# Editing a nanobody against a DUF4864 domain-containing protein

The surface covered by the binder combines helices, loops and a patch of β-strands on a DUF4864 domain-containing protein from Alphaproteobacteria. The binder is a nanobody (VHH) of 113 residues. All structures and outcomes here reflect a computed view of the interface, and none is a laboratory measurement.

Target sequence: MQKINSFLKYSLIILFLSFKVEASVLSDKDEGDIINVVKLQLEAFQQDDFETAYSFASPIIKQIFKNADEFKRMVKSGYQAVYRPKSVNFGPVELIDGVPVLIVYLVDPDGIFVTATYTMQKQDNGEWLINGCILNKAVSDEI

Starting binder sequence: QVQLVESGGGLVQPGRSLRLSCAASGYDVRYLPIAWYRQAPGKQRELVASIFPGDYTNYADSVKGRFTISRDNGKNTVYLQMNSLKPEDTAVYYCNVFFGLYWGQGTQVTVSS

A model of the two together, with the target as the first chain:
Amino acid sequence: MQKINSFLKYSLIILFLSFKVEASVLSDKDEGDIINVVKLQLEAFQQDDFETAYSFASPIIKQIFKNADEFKRMVKSGYQAVYRPKSVNFGPVELIDGVPVLIVYLVDPDGIFVTATYTMQKQDNGEWLINGCILNKAVSDEI
Amino acid sequence: QVQLVESGGGLVQPGRSLRLSCAASGYDVRYLPIAWYRQAPGKQRELVASIFPGDYTNYADSVKGRFTISRDNGKNTVYLQMNSLKPEDTAVYYCNVFFGLYWGQGTQVTVSS
Repeated sequence: MQKINSFLKYSLIILFLSFKVEASVLSDKDEGDIINVVKLQLEAFQQDDFETAYSFASPIIKQIFKNADEFKRMVKSGYQAVYRPKSVNFGPVELIDGVPVLIVYLVDPDGIFVTATYTMQKQDNGEWLINGCILNKAVSDEI
Repeated sequence: QVQLVESGGGLVQPGRSLRLSCAASGYDVRYLPIAWYRQAPGKQRELVASIFPGDYTNYADSVKGRFTISRDNGKNTVYLQMNSLKPEDTAVYYCNVFFGLYWGQGTQVTVSS
């Protein structure tokens, strides 16, 4: 009777530990796939291949920009640092509040240092797509 | 990290207007994809309107023709002009970068007689 109760206590402890530890770990494969998706989109921009660049955008981005031509116009008008960077250096893949994020260090066409933060979304089929891109180019009136 | 602060909510009668403000600091609003979201009690947060670099805008079907998103670069601020308000627009409204990681307190909009 006491041996059965002790066995049940050990089982409960294992379940609690499992819930806390495994909630937020990216695999090495996930990190490589995330970097590769962003790298391929940057390469597609270099080739003016907006169909390929658009294919890496997440479903909600495709709902907003209904075709590659609309996506192209937005990228060329607002995202010059990723369209034609003078330099690209991939930084870390991180989980921030459970969201996979890739940091990319860029130099824009004007020679300005820009940090791009990509938010990434894993699809049901295991594919990684780009949910958003935030450029940090400081508000410049402090020179 | 991007810091965005919502303001301009309030209690209004149906058919009236409000303008919400989203003030950005530390980042130039021209290069931010900013969206307005709303969340009514017991419902999931939903996208209402967005503005991308290059002034590309999008609206949820429920607000098209009534709401307008805009940007004032001089004030580093994004606005949501909400006209012809309905009781169904009652929610806490949040601004964020598109799929941003951090949520503020939001601003309450209540449309009621």

Residues are numbered sequentially along each chain, without an antibody numbering scheme. In the starting model, the binder's CDR1 loop lies along the target strand that runs from Ile134 to Lys137. CDR2 covers the helical side, including target Ile64, Phe65 and Met74, and CDR3 reaches both helix and strands. Each candidate carries a single edit to the best design so far and is compared with that design.

## F52Y

F52Y is predicted to reduce binding relative to the starting design. Binder Phe52, in CDR2, rests against a hydrophobic cluster of target Ile61, Ile64 and Phe65. Tyrosine keeps Ile64 and Phe65 and reaches Met74, but loses Ile61.

The added hydroxyl finds no hydrogen-bond partner on the target, which suggests that a polar group is costly among these nonpolar side chains. Phe52 stays.

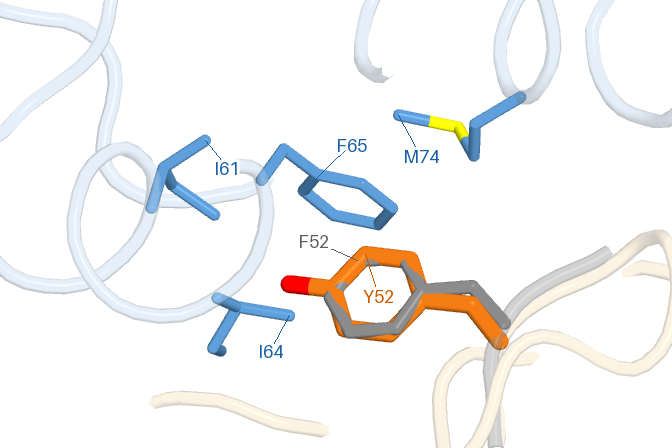
F52Y is shown with target Ile61, Ile64, Phe65 and Met74, with the old side chain in gray, the new one in orange and the target's residues in blue. Throughout, dashed lines are the polar contacts of just the one model drawn; the text follows the consensus of the predictions, so the two can differ.

## N58Y

Predicted binding after N58Y is stronger. At this CDR2 position, asparagine and tyrosine both touch target Ile64, so the local contacts do not explain the gain.

Other parts of the interface adjust. Binder Pro33 meets target Ile134, and binder Tyr56 gains a hydrogen bond to Glu70 while leaving Arg73. Binder Phe98 loses its contact with Ile60. The benefit may come from this resettling. N58Y is carried forward.

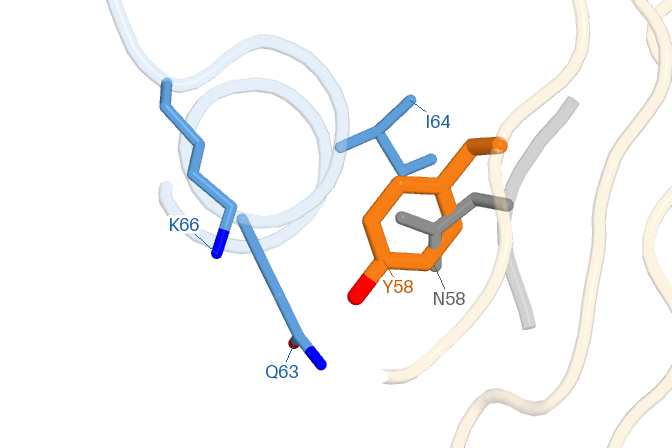
N58Y is shown with target Gln63, Ile64 and Lys66.

## F52H

Set against the best design so far, the F52H candidate is predicted to bind more weakly. Histidine retains target Ile64 and Phe65 but loses Met74, which Phe52 touches in this design. In CDR1, binder Tyr31 also loses contact with target Leu135.

Histidine's ring is smaller and more polar than phenylalanine's. As with tyrosine, a likely reason for the loss is polarity in a hydrophobic site. The edit is dropped.

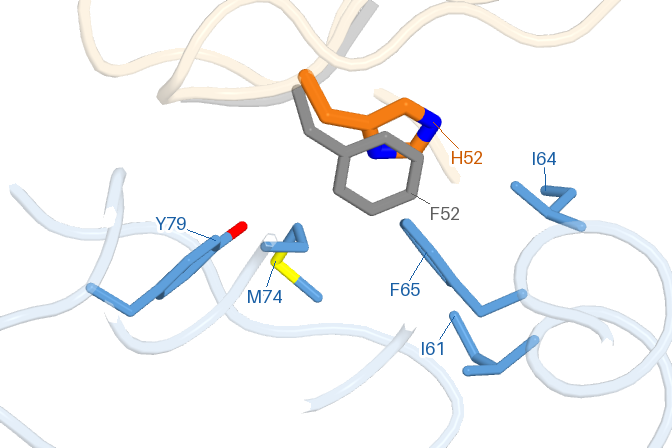
F52H is shown with target Ile61, Ile64, Phe65, Met74 and Tyr79.

## L32M

The computed effect of L32M on binding is favorable. Binder residue 32, in CDR1, lies against target Ile134 as either leucine or methionine. The only new contact is next door, between binder Pro33 and target Cys133.

Methionine is hydrophobic like leucine, but unbranched and more flexible, so it may let the loop sit more closely along the strand. L32M joins N58Y in the best design so far.

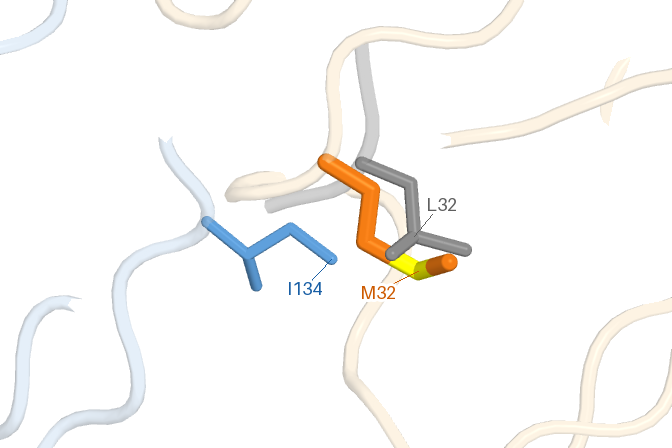
L32M is shown with target Ile134.

## F52I

With F52I in place, predicted binding is far weaker than for the best design so far. Phe52 spans target Ile61, Ile64, Phe65 and Met74. The isoleucine candidate cannot be placed on the target with confidence, so its contacts cannot be compared.

Isoleucine is nonpolar, but it is shorter and branches next to the backbone. Together with the tyrosine and histidine results, this suggests that the site needs both the flat shape and the nonpolar character of a phenyl ring. Phe52 is retained.

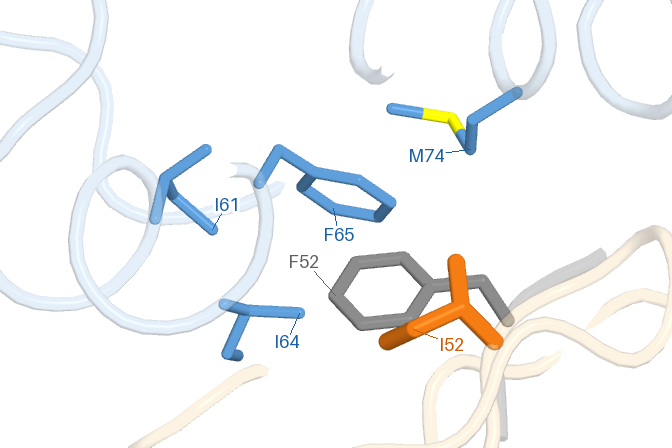
F52I is shown with target Ile61, Ile64, Phe65 and Met74.

## F98G

F98G yields a binder predicted to hold the target far more tightly. Binder Phe98, in CDR3, lies near the helix in the starting model, but by this stage it sits against target Thr117, Thr119 and Ile134 on the strands. Glycine gives up that packing and forms a backbone hydrogen bond to Thr119. Nearby, binder Phe99 gains contact with target Asn131, and binder Leu101 with target Val101.

A plausible reading is that the bulky ring holds CDR3 away from the strands, whereas glycine lets the loop bend and approach them. F98G is carried forward.

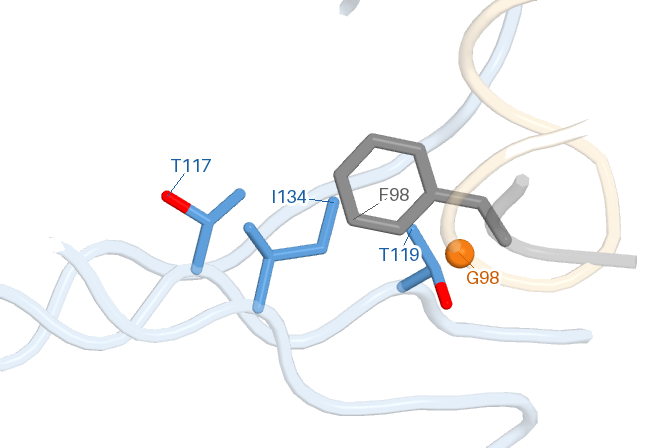
F98G is shown with target Thr117, Thr119 and Ile134.

## G54T

G54T is predicted to reduce binding. Binder Gly54, in CDR2, only grazes target Ser77 and Gly78. Threonine presses against both and forms a hydrogen bond to Ser77.

These added contacts do not account for the loss. Glycine can adopt backbone angles that strain a β-branched residue, so threonine may cost the loop more than its hydrogen bond returns. Gly54 stays.

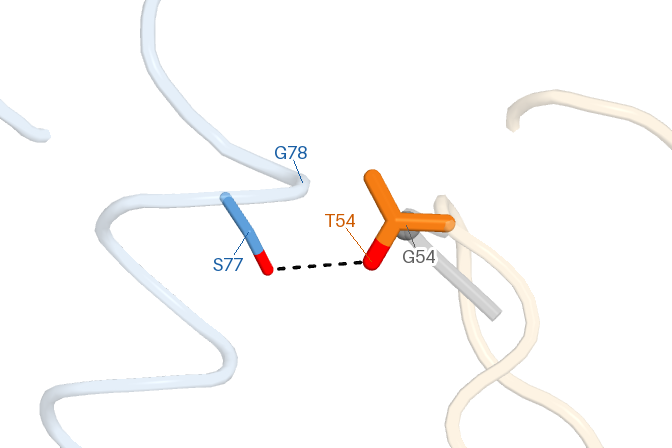
G54T is shown with target Ser77 and Gly78.

## M32N

Modelled binding after M32N is weaker. Asparagine keeps methionine's contact with target Ile134, and it also touches Leu135 and hydrogen-bonds to that residue's backbone. However, binder Tyr31 loses both its backbone-to-backbone hydrogen bond and its packing with Leu135, and binder Tyr27 loses target Asn136.

The polar amide appears to compete with its own neighbor for the strand, disturbing the way CDR1 lies along it. Neither leucine nor methionine has a side chain that competes in this way. Met32 is kept.

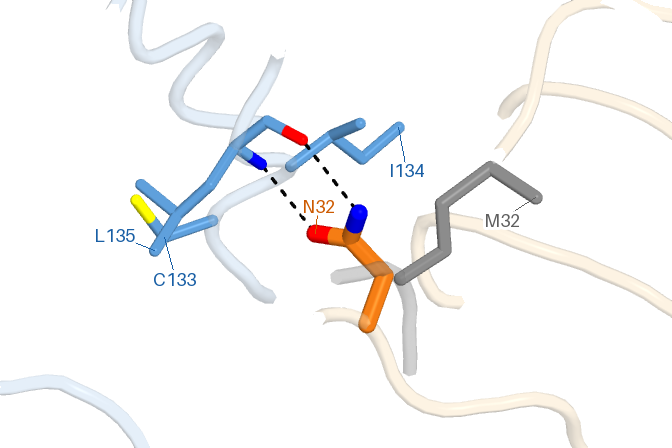
M32N is shown with target Cys133, Ile134 and Leu135.

## Y58S

The Y58S candidate and the best design so far are predicted to bind about equally. Binder Tyr58 now lies against target Gln63 and Ile64 and hydrogen-bonds to Gln63. Serine keeps only a glancing contact with Ile64.

The ring and its hydrogen bond therefore seem dispensable in this design, which cautions against attributing the earlier N58Y gain to tyrosine's own contacts. With no improvement from serine, Tyr58 remains.

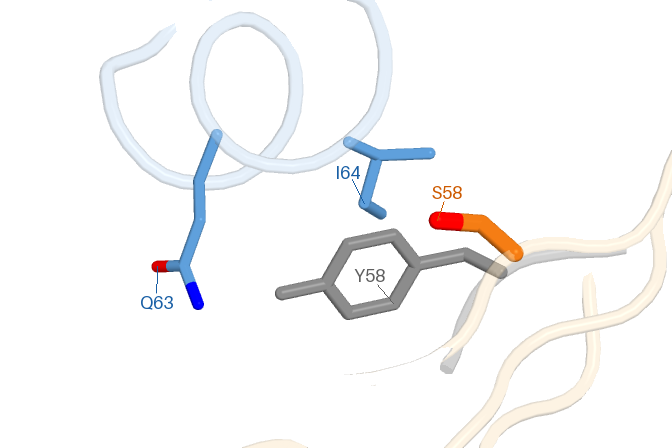
Y58S is shown with target Gln63 and Ile64.

## P53Y

The computed effect of P53Y on binding is strongly unfavorable. Proline and tyrosine at this CDR2 position both touch target Gly78 and Tyr79, so the larger ring finds no new partner. Elsewhere, binder Tyr56 loses its hydrogen bond to target Glu70, and binder Leu101 loses target Val101.

Proline is compact and restricts the backbone. Replacing it with a bulky residue may reshape CDR2 and shift the binder enough to affect CDR3. The edit is dropped.

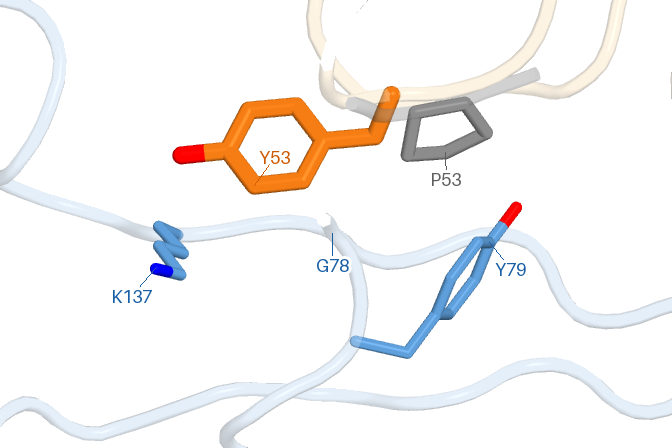
P53Y is shown with target Gly78, Tyr79 and Lys137.

## Y31F

With Y31F in place, predicted binding is about the same as for the best design so far. Both residues at this CDR1 position lie against target Leu135 and Lys137, and both make the backbone-to-backbone hydrogen bond with Leu135. The hydroxyl appears to contribute little. Tyr31 stays.

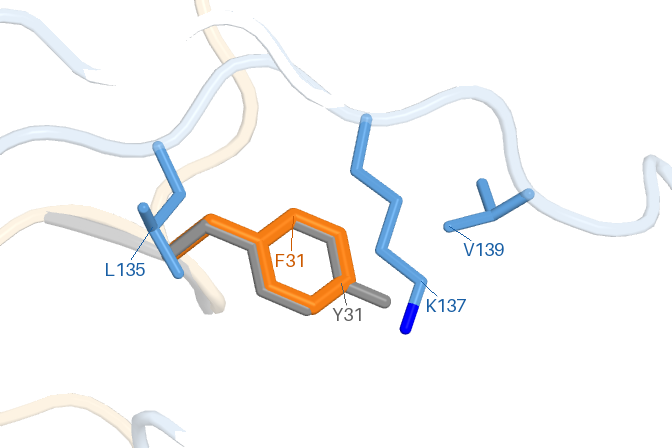
Y31F is shown with target Leu135, Lys137 and Val139.

## Y27K

Y27K yields a binder predicted to be roughly equivalent to the best design so far. Binder Tyr27, in CDR1, rests against target Ile134 and Asn136, which lysine only brushes. Meanwhile, binder Arg30 gains a salt bridge with target Asp141.

Either the tyrosine packing matters little or the salt bridge offsets its loss, and this candidate cannot separate the two. The edit is not adopted.

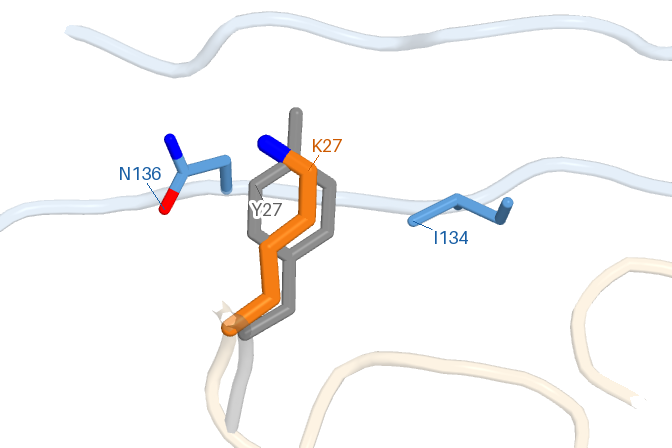
Y27K is shown with target Ile134 and Asn136.

## Y31W

Y31W does essentially nothing to predicted binding. Like tyrosine, tryptophan touches target Leu135 and Lys137 and preserves the backbone hydrogen bond with Leu135. The position evidently has room for a larger ring, but the extra surface reaches no additional target residue. Tyr31 is retained.

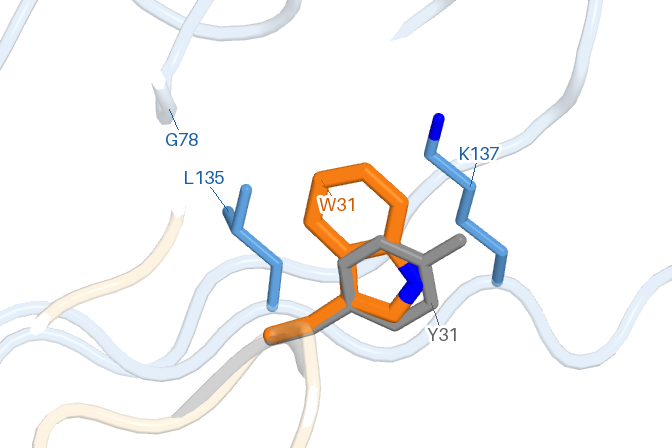
Y31W is shown with target Gly78, Leu135 and Lys137.

## G98E

Predicted binding after G98E is weaker. Where glycine makes a backbone hydrogen bond to target Thr119, glutamate contacts Thr119, Gly132, Cys133 and Ile134. It hydrogen-bonds to Thr119 and to the backbone of Cys133 and Ile134. However, binder Pro33 loses target Ile134, binder Tyr58 loses its packing with Gln63, and binder Phe99 loses Asn131.

Like phenylalanine, glutamate seems to occupy space that the binder needs for a close approach. Burying its charge without a positive partner may add to the cost. Gly98 stays.

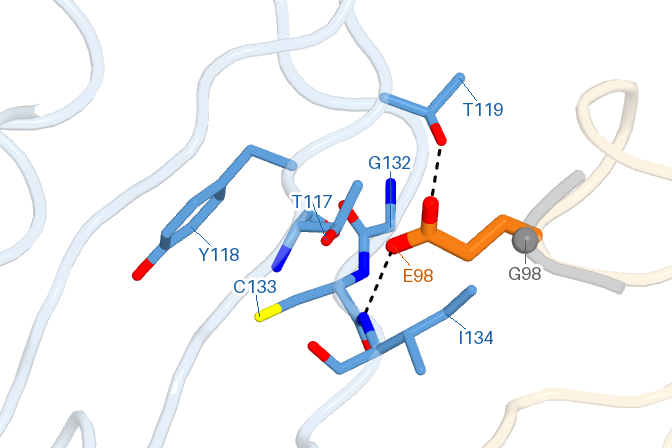
G98E is shown with target Thr117, Thr119, Gly132, Cys133 and Ile134.

## Y31M

The Y31M candidate is expected to bind about as well as the best design so far. Methionine keeps tyrosine's contacts with target Leu135 and Lys137, adds Asn136, and preserves the backbone hydrogen bond with Leu135.

Tyrosine, phenylalanine, tryptophan and methionine all fare alike here, suggesting that the backbone pairing matters more than which large side chain is present. The edit is not adopted.

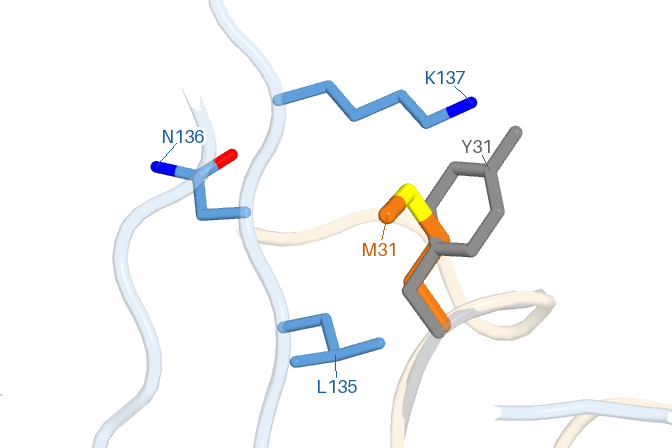
Y31M is shown with target Leu135, Asn136 and Lys137.

## The resulting design

The best design overall is L32M+N58Y+F98G. It is predicted to bind far more strongly than the starting design, and its interface is modelled with confidence. F98G gives the largest single gain.

Final binder sequence: QVQLVESGGGLVQPGRSLRLSCAASGYDVRYMPIAWYRQAPGKQRELVASIFPGDYTYYADSVKGRFTISRDNGKNTVYLQMNSLKPEDTAVYYCNVGFGLYWGQGTQVTVSS

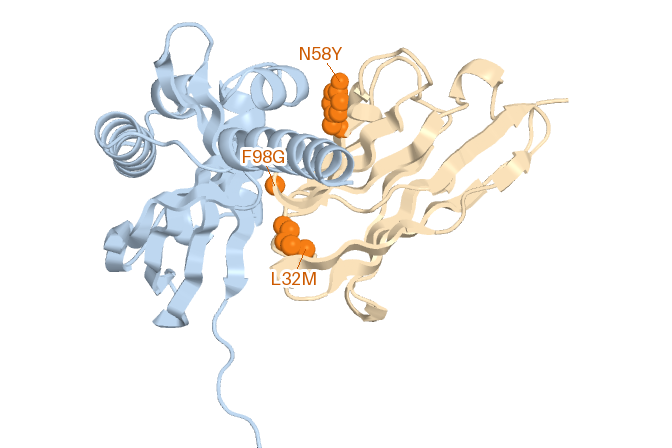
The final complex is shown with the target in pale blue, the binder in pale orange and the side chains that differ from the start as orange spheres.

## What the predictions favor on this target

On the helical side, the predictions favor a nonpolar aromatic ring at binder position 52, where phenylalanine covers target Ile61, Ile64, Phe65 and Met74. The neighboring Pro53 and Gly54 are best left compact. Binder Tyr56 and Phe99 also cover this region, although neither is tested by an edit.

On the strands, the predictions favor close backbone approach. Glycine at binder position 98 hydrogen-bonds to target Thr119, while binder Leu101, also untested, lies against target Ile96, Val99 and Val101. In CDR1, a flexible hydrophobic methionine at position 32 suits target Ile134, and the backbone of residue 31 pairs with Leu135. Binder positions 27, 31 and 58 tolerate the substitutions tried in the final design.

The changes to avoid are polar or β-branched residues at position 52, bulk at 53 or 54, a polar amide at 32, and a large or charged side chain at 98. Extra hydrogen bonds alone are a poor guide, since G54T, M32N and G98E each add them locally and each lower predicted binding.